# Sequential edits to a nanobody against ADP-ribosyl-(dinitrogen reductase) hydrolase

Target, ADP-ribosyl-(dinitrogen reductase) hydrolase from Xanthomonadales: MDNIKISKATLDKLKSKHDLTEKDVFEAIANRSGHLLRDTREKHRTDPPTMWFVAYTNHRRLIKVCVMQRDDGIHVKTAYDANETEIIIYRVHGKPTDF

Starting nanobody, numbered sequentially from its first residue: QVQLVESGGGSVQPGGSLRLSCVVSGYTDRILMMGWFRQVPGKGLEWVSGIDRKSGDTYYADSVKGRFTISQDNAKNTVYLQMNSLKPEDTAMYYCAAVIDEPELGEITLYWGKGTQVTVSS

In silico complex, binder last:
């Protein structure tokens, strides 16, 4: 399995802007039941591409997690509470089994 | 540099018990959380259980609550998963994981073990 990495700068933003901790992010990664989807928005195009998914934390908070796959592991770029549109898109294309 | 080594897997009949162990080496003074995941072939990972290193708080997936118990021995850098009342649906590869603070890299990293197989069948 690939290692999962989160920079301290990313964690600081998650805490200050979204009230999320590293525990919440790792729980969502562990609880992921759907596919990773590519972020195809032009302003977010990267190499390697950013991927995203929606999953629950262990306290039933539904969050979107954005990751970038690299040769040293999977890097978490951001996470926040998923909005209704993101949940609908993810249900259709990500095909999760628990929402 | 960080290594996680699982042991204790095997074959058991339904209703039986197994105890998994995971020994962590490297950066052990920086462990924030440890836990267990499992994977059935052809399916995604499923989180099973976790333990906060400092507080000792334990967490369980609904599917294992009341049957599995996670514990730790911090002096030995070991986490355990006691699995009781095993069912055929518990058959999976079980992976140990550790969340480690790496301040020199400015990162927090989740490391995985190589897994230990648990098979529950008649």
């Amino acid at each position: 399995m690939d290692n999962i990495k989160i920079s301290k700068a990313t964690l600081d933003k998650l805490k200050s802007k979204h009230d999320l901790t590293e525990k919440d992010v790792f729980e969502a990664i562990a609880n992921r039941s759907g596919h990773l989807l590519r972020d195809t928005r032009e302003k977010h195009r990267t190499d390697p591409p950013t991927m995203w998914f929606v999953a629950y934390t262990n306290h039933r908070r539904l969050i979107k997690v954005c990751v970038m796959q690299r040769d040293d592991g999977i890097h978490v770029k951001t996470a926040y509470d998923a909005n209704e549109t993101e949940i609908i898109i993810y249900r259709v294309h990500g095909k999760p089994t628990d929402f | 540099q960080v290594q996680l080594v699982e042991s204790g897997g095997g074959s058991v009949q339904p209703g039986g018990s197994l105890r998994l162990s995971c020994v962590v080496s490297g950066y052990t003074d920086r462990i924030l959380m440890m836990g267990w995941f499992r994977q059935v072939p052809g399916k995604g990972l499923e989180w099973v259980s976790g333990i906060d290193r400092k507080s000792g708080d334990t967490y369980y997936a609904d599917s294992v609550k009341g049957r599995f118990t996670i514990s730790q021995d911090n002096a030995k850098n070991t986490v355990y998963l006691q699995m009781n009342s095993l069912k055929p649906e518990d058959t999976a590869m079980y992976y140990c994981a550790a969340v480690i603070d790496e301040p020199e890299l400015g990162e927090i990293t989740l490391y995985w073990g190589k897994g230990t197989q648990v098979t529950v069948s008649s």

The structures here are models, and every effect on binding is a computed estimate drawn from how a structure prediction model judged the interface, not a laboratory measurement.

## 1. M33Q, I108D and Y111Q

The first candidate combined M33Q in CDR1 with I108D and Y111Q in CDR3. By the model's reckoning, this variant was a much weaker binder than the starting design, which stayed on as the baseline. There, the binder's Met33 packed against target Lys23 and Tyr111 against target Asn3. Ile108 sat among target Lys8, Leu11, Glu22 and Phe26, with its backbone hydrogen-bonded to Ile6. The candidate gave no reliable pose, so its new contacts cannot be read. A likely contributor is Asp108, which puts a charge where a greasy side chain had lain against Leu11 and Phe26, but the three edits were not separated.

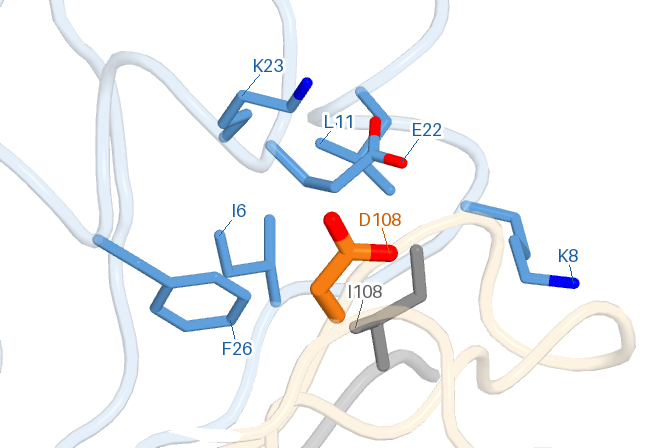
Close-up of I108D, with the variant laid onto the earlier design's pose: old side chain gray, new one orange, and target residues Ile6, Lys8, Leu11, Glu22, Lys23 and Phe26 blue. Dashes in these pictures mark polar contacts in a single prediction; some don't hold up in repeat predictions, and the text doesn't count them.

## 2. G106Q

The next candidate carried one CDR3 edit, G106Q. Logged G106Q: predicted affinity for the target improved, and the variant became the new baseline. Gly106 had paired with target Lys8 through a backbone-to-backbone hydrogen bond, and Gln106 kept that bond. The other changes lay at a distance. The binder's Leu45 gained a backbone hydrogen bond with target Ala30 and packed on it, and Trp47 reached Lys23, while Met33 let go of Lys23 and Ile108 of Lys8. The glutamine side chain showed no new contact of its own, so the contacts do not clearly explain the gain.

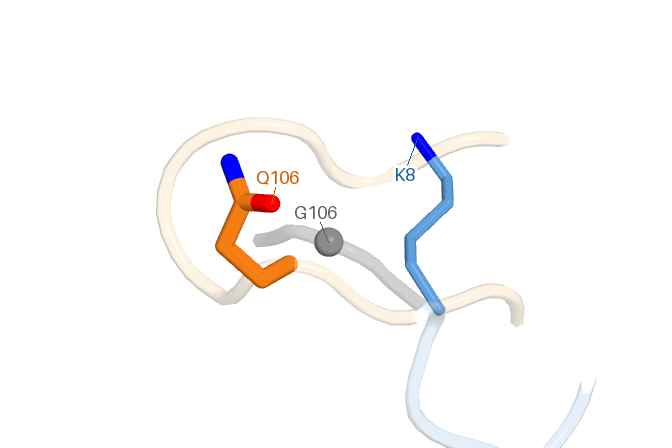
Close-up of G106Q beside target residue Lys8.

## 3. Y59T, I108V and Y111E

This candidate joined Y59T in CDR2 to I108V and Y111E in CDR3. Predicted binding by the variant trailed that of the baseline, which was kept. Tyr59 had been only marginally in touch with target Lys23, and Thr59 packed against it. Val108 held the backbone bond to Ile6 and the contact with Leu11 but lost those with Glu22 and Phe26. Glu111 had little left of the contact Tyr111 made with target Asn3. Swapping an aromatic ring for a charged chain at 111 may have cost something, though the three edits cannot be told apart here.

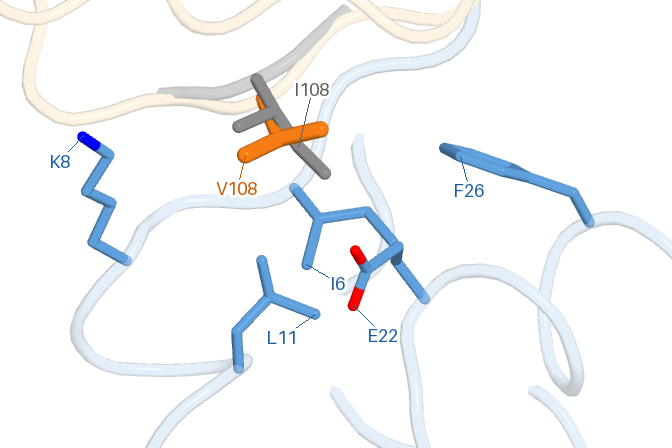
Close-up of I108V with target residues Ile6, Lys8, Leu11, Glu22 and Phe26.

## 4. L110I

A single CDR3 edit, L110I, came next. Computationally, the binder carrying it bound unfavorably compared with the baseline, and it was not carried forward. Leu110 had formed a backbone-to-backbone hydrogen bond with target Ile4 and packed on Ile4 and Phe26. Ile110 did all of this too. The one recorded loss was at the neighboring Ile108, which no longer touched target Glu22. Leucine and isoleucine are equally greasy and the same size, so the difference probably lies in shape: isoleucine branches closer to the backbone.

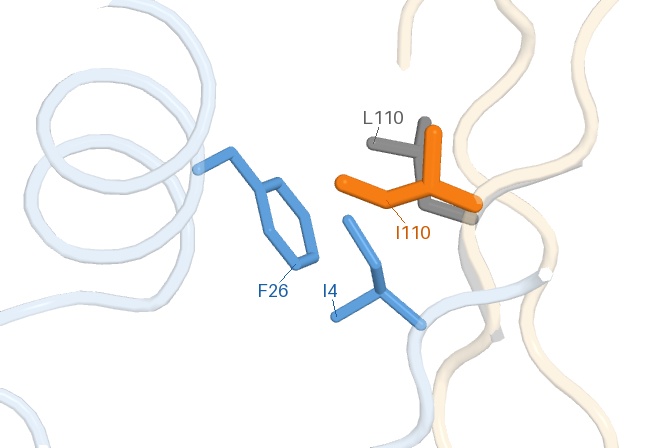
Close-up of L110I with target residues Ile4 and Phe26.

## 5. Y59W and I108V

Here Y59W in CDR2 was paired with I108V in CDR3. The variant should bind the target about as well as the baseline, and with no predicted advantage it was set aside. Trp59 packed on target Lys23, which Tyr59 had hardly reached. Val108 kept its backbone bond to Ile6 and its contact with Leu11, and it gained Lys8 while losing Glu22 and Phe26. One reading is that the broader aromatic surface at 59 offset the trimmed side chain at 108, but the pair may equally have been neutral edit by edit.

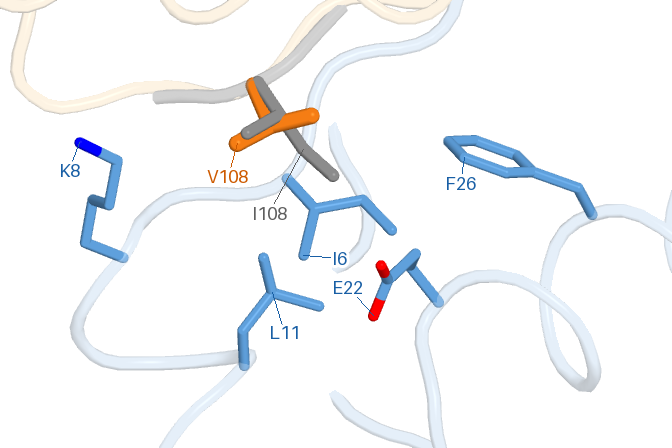
Close-up of I108V with target residues Ile6, Lys8, Leu11, Glu22 and Phe26.

## 6. L110Y

Position 110 was changed alone again, this time as L110Y. For the binder carrying this edit, the predicted association with the target was strongly disfavored relative to the baseline, which stood. The leucine it replaced had packed on target Ile4 and Phe26 beside its backbone bond to Ile4. With tyrosine there, the model settled on no dependable arrangement, so there are no contacts to compare. Tyrosine is bulkier than leucine and carries a polar hydroxyl, and either property could be a poor match for this greasy site.

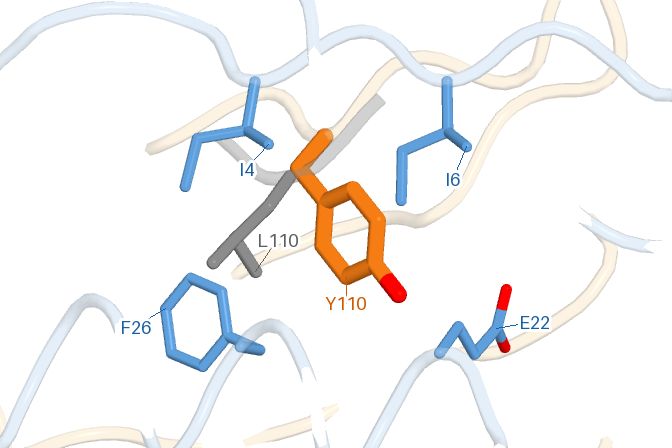
Close-up of L110Y with target residues Ile4, Ile6, Glu22 and Phe26.

## 7. Y59H and L110S

This candidate combined Y59H in CDR2 with L110S in CDR3. By the model's reckoning, it was a weaker binder than the baseline, which was retained. His59 packed on target Lys23 and hydrogen-bonded to it. Ser110 kept the backbone bond with Ile4 and added a side-chain hydrogen bond to the backbone of Ile4, but it gave up the packing on Ile4 and Phe26. The binder's Trp112 also lost its hydrogen bond to the backbone of target Asp2, while Ile108 gained packing on Ile6. The new polar contacts evidently did not make up the difference, perhaps because a small polar serine buries less greasy surface than leucine.

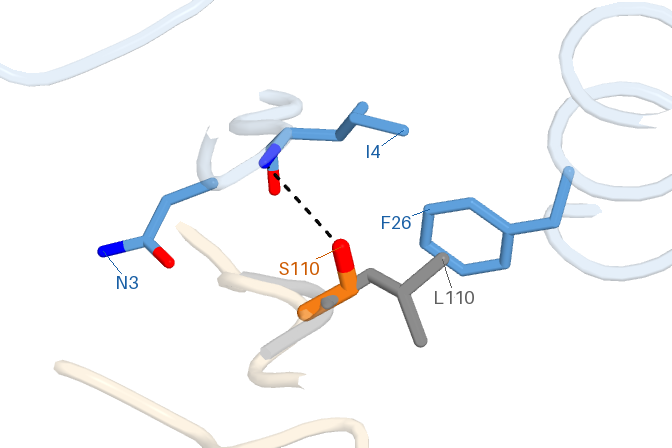
Close-up of L110S with target residues Asn3, Ile4 and Phe26.

## 8. D52E and Y59W

Two CDR2 edits were made together, D52E and Y59W. Logged D52E with Y59W: predicted affinity for the target improved, and this variant became the baseline. Neither Asp52 nor Glu52 held a steady contact with the target. Trp59 packed on target Lys23, where Tyr59 had made only slight contact, and the binder's Trp47 shifted from Asn58 to Phe26. The large aromatic face of tryptophan, laid against the lysine, is a plausible source of the gain, although a share from Glu52 cannot be excluded.

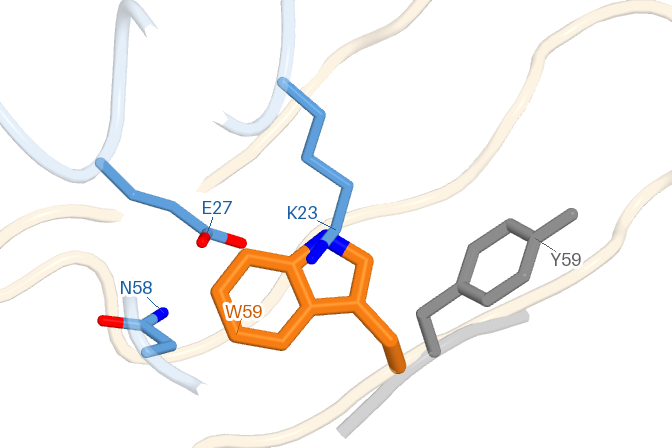
Close-up of Y59W with target residues Lys23, Glu27 and Asn58.

## 9. W59H, Q106E and L110A

The new baseline was then given W59H in CDR2 with Q106E and L110A in CDR3. Predicted binding by this variant trailed that of the baseline by a wide margin, so the baseline did not change. His59 swapped packing on target Lys23 for a hydrogen bond to it. Glu106 kept the backbone bond with Lys8, and Ala110 kept both its backbone bond with Ile4 and some packing on Phe26. Elsewhere, the binder's Trp47 lost Phe26 and Glu27, while Trp112 gained Ile4. Alanine and histidine both offer less greasy surface than the residues they replaced, which may explain part of the drop, but the edits were not tested apart.

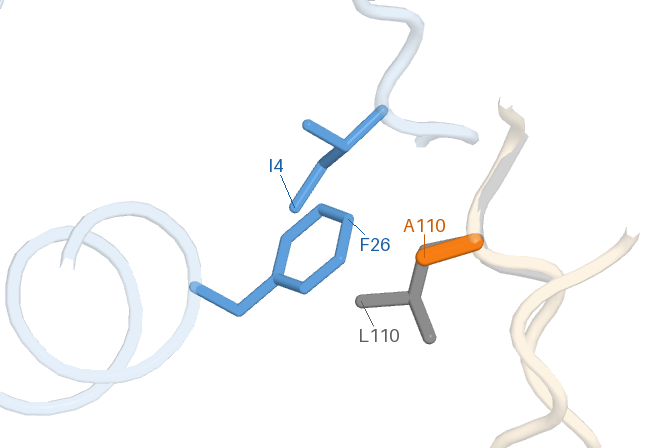
Close-up of L110A with target residues Ile4 and Phe26.

## 10. E107Y, I108V and T109I

Three neighboring CDR3 residues changed at once: E107Y, I108V and T109I. Computationally, the binder carrying them bound favorably compared with the baseline, and it was carried forward. Glu107 had formed a salt bridge with target Lys5. Tyr107 gave that up, kept the packing on Lys5, Ile6 and Ser7, and added His75. Val108 kept its backbone bond to Ile6 and its contacts with Leu11 and Phe26, trading Glu22 for Lys8. Ile109 lost a hydrogen bond to Lys5 but still packed on Asn3 and Lys5. In CDR1, Leu32 now touched Glu22 and Met33 touched Lys23. The trade of polar contacts for greasy and aromatic surface probably helped, with the credit shared among the three.

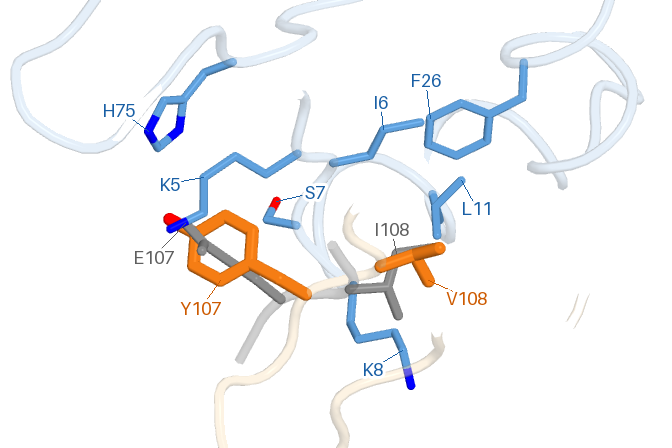
Close-up of I108V and E107Y with target residues Lys5, Ile6, Ser7, Lys8, Leu11, Phe26 and His75.

## 11. L32G and D101G

This candidate replaced two side chains with glycine: L32G in CDR1 and D101G in CDR3. The variant should bind the target far less tightly than the baseline, which was kept. Leu32 had packed on target Glu22, and Asp101 had formed a salt bridge with target Lys8. The candidate gave no trustworthy pose, but glycine has no side chain with which to do either job. Losing the negative charge opposite Lys8 is a reasonable suspect, though the two edits remain tangled.

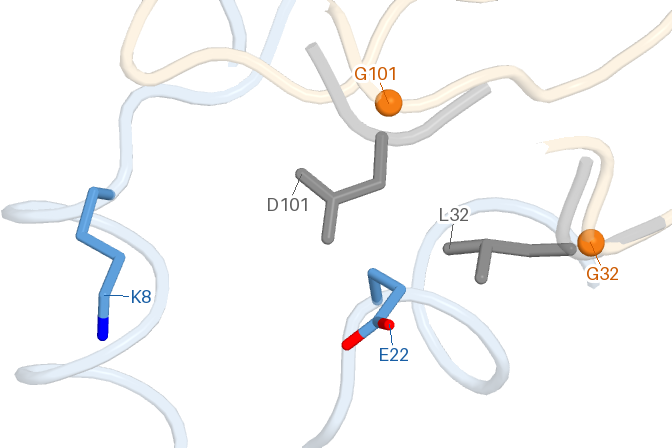
Close-up of L32G and D101G with target residues Lys8 and Glu22.

## 12. L32N, D57E and V108I

Next came L32N in CDR1, D57E in CDR2 and V108I in CDR3. For the binder carrying these edits, the predicted association with the target was strongly disfavored relative to the baseline, which stayed in place. Asn32 no longer held the contact Leu32 had made with target Glu22. Position 57 had no steady contact before or after. Ile108 reproduced every contact of Val108: the backbone bond to Ile6 and the packing on Lys8, Leu11 and Phe26. The visible loss is therefore at 32, where a polar side chain replaced a greasy one, but that single contact hardly accounts for so large a drop.

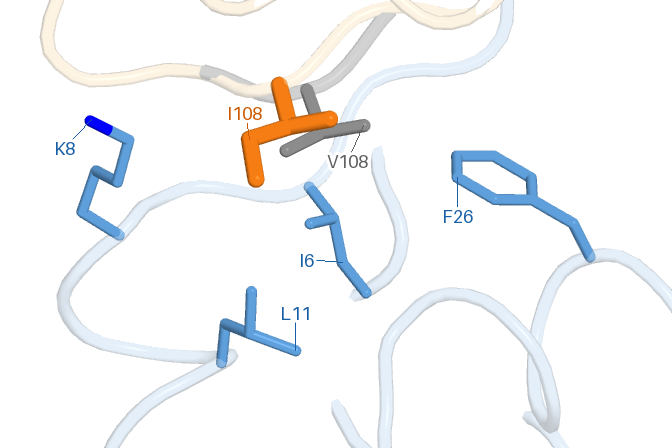
Close-up of V108I with target residues Ile6, Lys8, Leu11 and Phe26.

## 13. L32I and V108L

This candidate exchanged one greasy residue for another at two sites, L32I in CDR1 and V108L in CDR3. By the model's reckoning, it was a much weaker binder than the baseline, which was unchanged. Ile32 made only fleeting contact with target Glu22. Leu108 kept its backbone bond to Ile6 and its packing on Leu11 and Phe26, and it exchanged Lys8 for Glu22. Greasiness was preserved at both positions, so side-chain shape may matter, but these modest shifts do not explain the size of the effect.

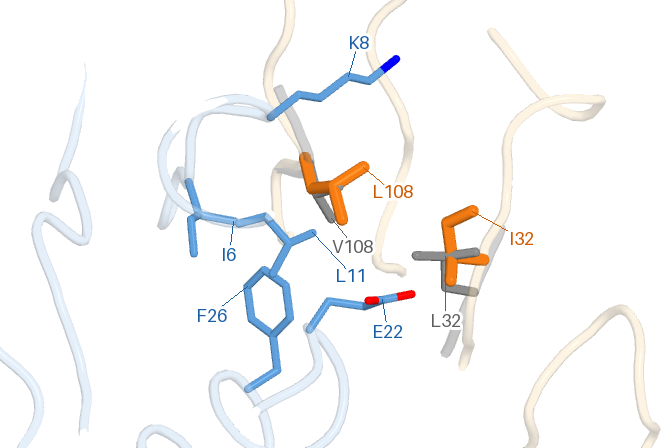
Close-up of V108L and L32I with target residues Ile6, Lys8, Leu11, Glu22 and Phe26.

## 14. D101M and L110F

Two CDR3 edits followed, D101M and L110F. Logged D101M with L110F: predicted affinity for the target worsened markedly, and the baseline held. Met101 had no steady contact in place of the salt bridge Asp101 made with target Lys8. Phe110 kept the backbone bond to Ile4 and spread its packing over Ile4, Ile6, Phe26 and Ile29, while Val108 lost Phe26. More contacts at 110 did not bring a better prediction. The missing charge opposite Lys8 is one likely reason, and the bulkier ring may be another.

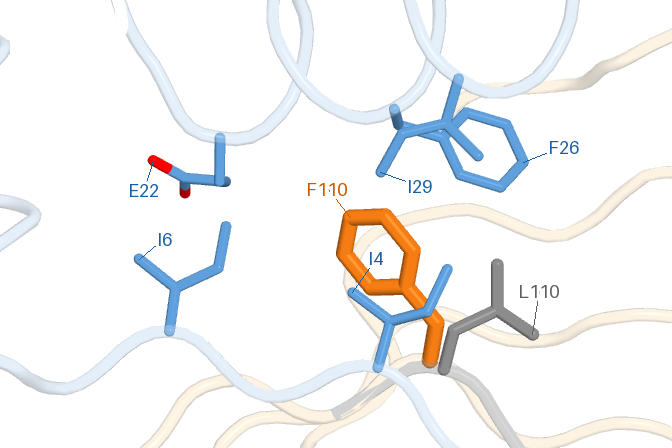
Close-up of L110F with target residues Ile4, Ile6, Glu22, Phe26 and Ile29.

## 15. L110V

L110V was tried on its own. Predicted binding by the variant trailed that of the baseline by a large margin, and the edit was dropped. Val110 kept the backbone bond with target Ile4 and packed on both Ile4 and Phe26, whereas Leu110 in this baseline had packed on Phe26 alone. The only recorded loss was the contact between the binder's Tyr111 and target Asn3. Valine is shorter than leucine and may fill the site less well, but the contacts alone do not account for so large a fall.

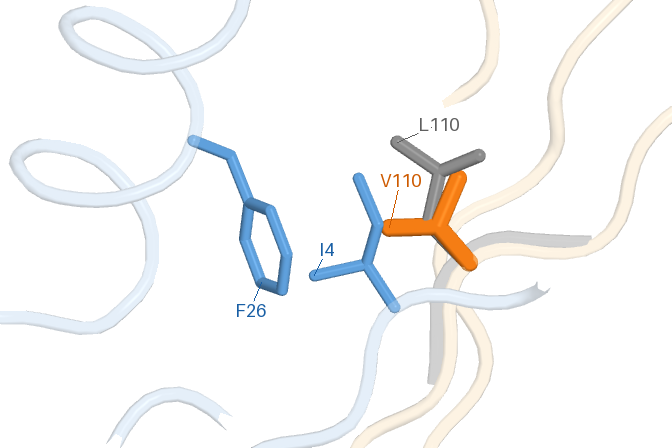
Close-up of L110V with target residues Ile4 and Phe26.

## 16. V108A and L110H

This candidate changed two CDR3 positions, V108A and L110H. Computationally, the binder carrying them bound very unfavorably compared with the baseline, which was left as it was. Val108 had packed on target Lys8, Leu11 and Phe26, and Leu110 on Phe26, each with a backbone bond to the target strand. No credible pose emerged with the new residues. Alanine is smaller than valine and histidine more polar than leucine, so a loss of greasy surface is the simplest inference, with no way to divide the blame.

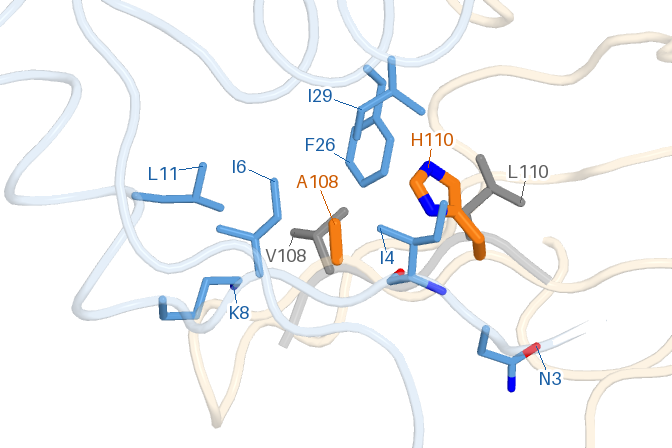
Close-up of V108A and L110H, with the variant laid onto the earlier design's pose and target residues Asn3, Ile4, Ile6, Lys8, Leu11, Phe26 and Ile29.

## The resulting design

The best design overall was the one reached with E107Y, I108V and T109I, which also carried G106Q, D52E and Y59W. It is predicted to bind far better than the starting nanobody. In its final model, Glu52 forms a salt bridge with target Lys23, and Trp59 lies against target Asn58.

Final nanobody: QVQLVESGGGSVQPGGSLRLSCVVSGYTDRILMMGWFRQVPGKGLEWVSGIERKSGDTWYADSVKGRFTISQDNAKNTVYLQMNSLKPEDTAMYYCAAVIDEPELQYVILYWGKGTQVTVSS

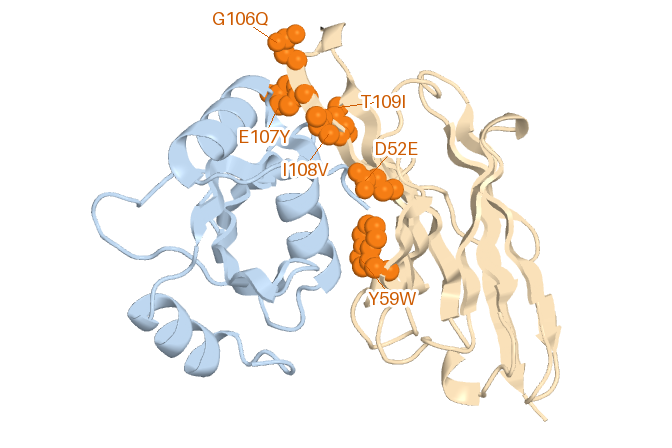
The whole final complex, with the target pale blue, the binder pale orange and the side chains that differ from the start shown as orange spheres.

## What this target wants from a binder

The predictions favor a CDR3 that pairs its backbone with target Ile4, Ile6 and Lys8 while presenting greasy side chains to Leu11 and Phe26. Position 110 gives the firmest lesson: it wants leucine. Isoleucine, valine and tyrosine each lowered the prediction when tried alone, and serine, alanine, phenylalanine and histidine all appeared in weaker combinations. Keeping the backbone bond was not enough.

Position 108 suits a branched greasy residue. Valine and isoleucine both occurred in favored designs, while aspartate, alanine and leucine came only in combinations that did much worse. At 106, glutamine beat glycine on its own. At 107 and 109, tyrosine and isoleucine arrived in a favored trio, which suggests that packing along Lys5 and His75 can replace a salt bridge and a hydrogen bond to Lys5.

The target's lysines still seem to reward some acidity. Both candidates that removed Asp101, the partner of Lys8, fell sharply, though each carried a second edit. Around Lys23, tryptophan at 59 looks the best choice, with Glu52 possibly helping. In CDR1, leucine at 32 is the safer option, since glycine, asparagine and isoleucine all came in much weaker combinations. Tyr111 and Met33 are also best left alone, on thinner evidence.

What to avoid, then, is charge or polarity at 108 and 110, loss of the acid at 101, and the assumption that a longer contact list means a better predicted binder.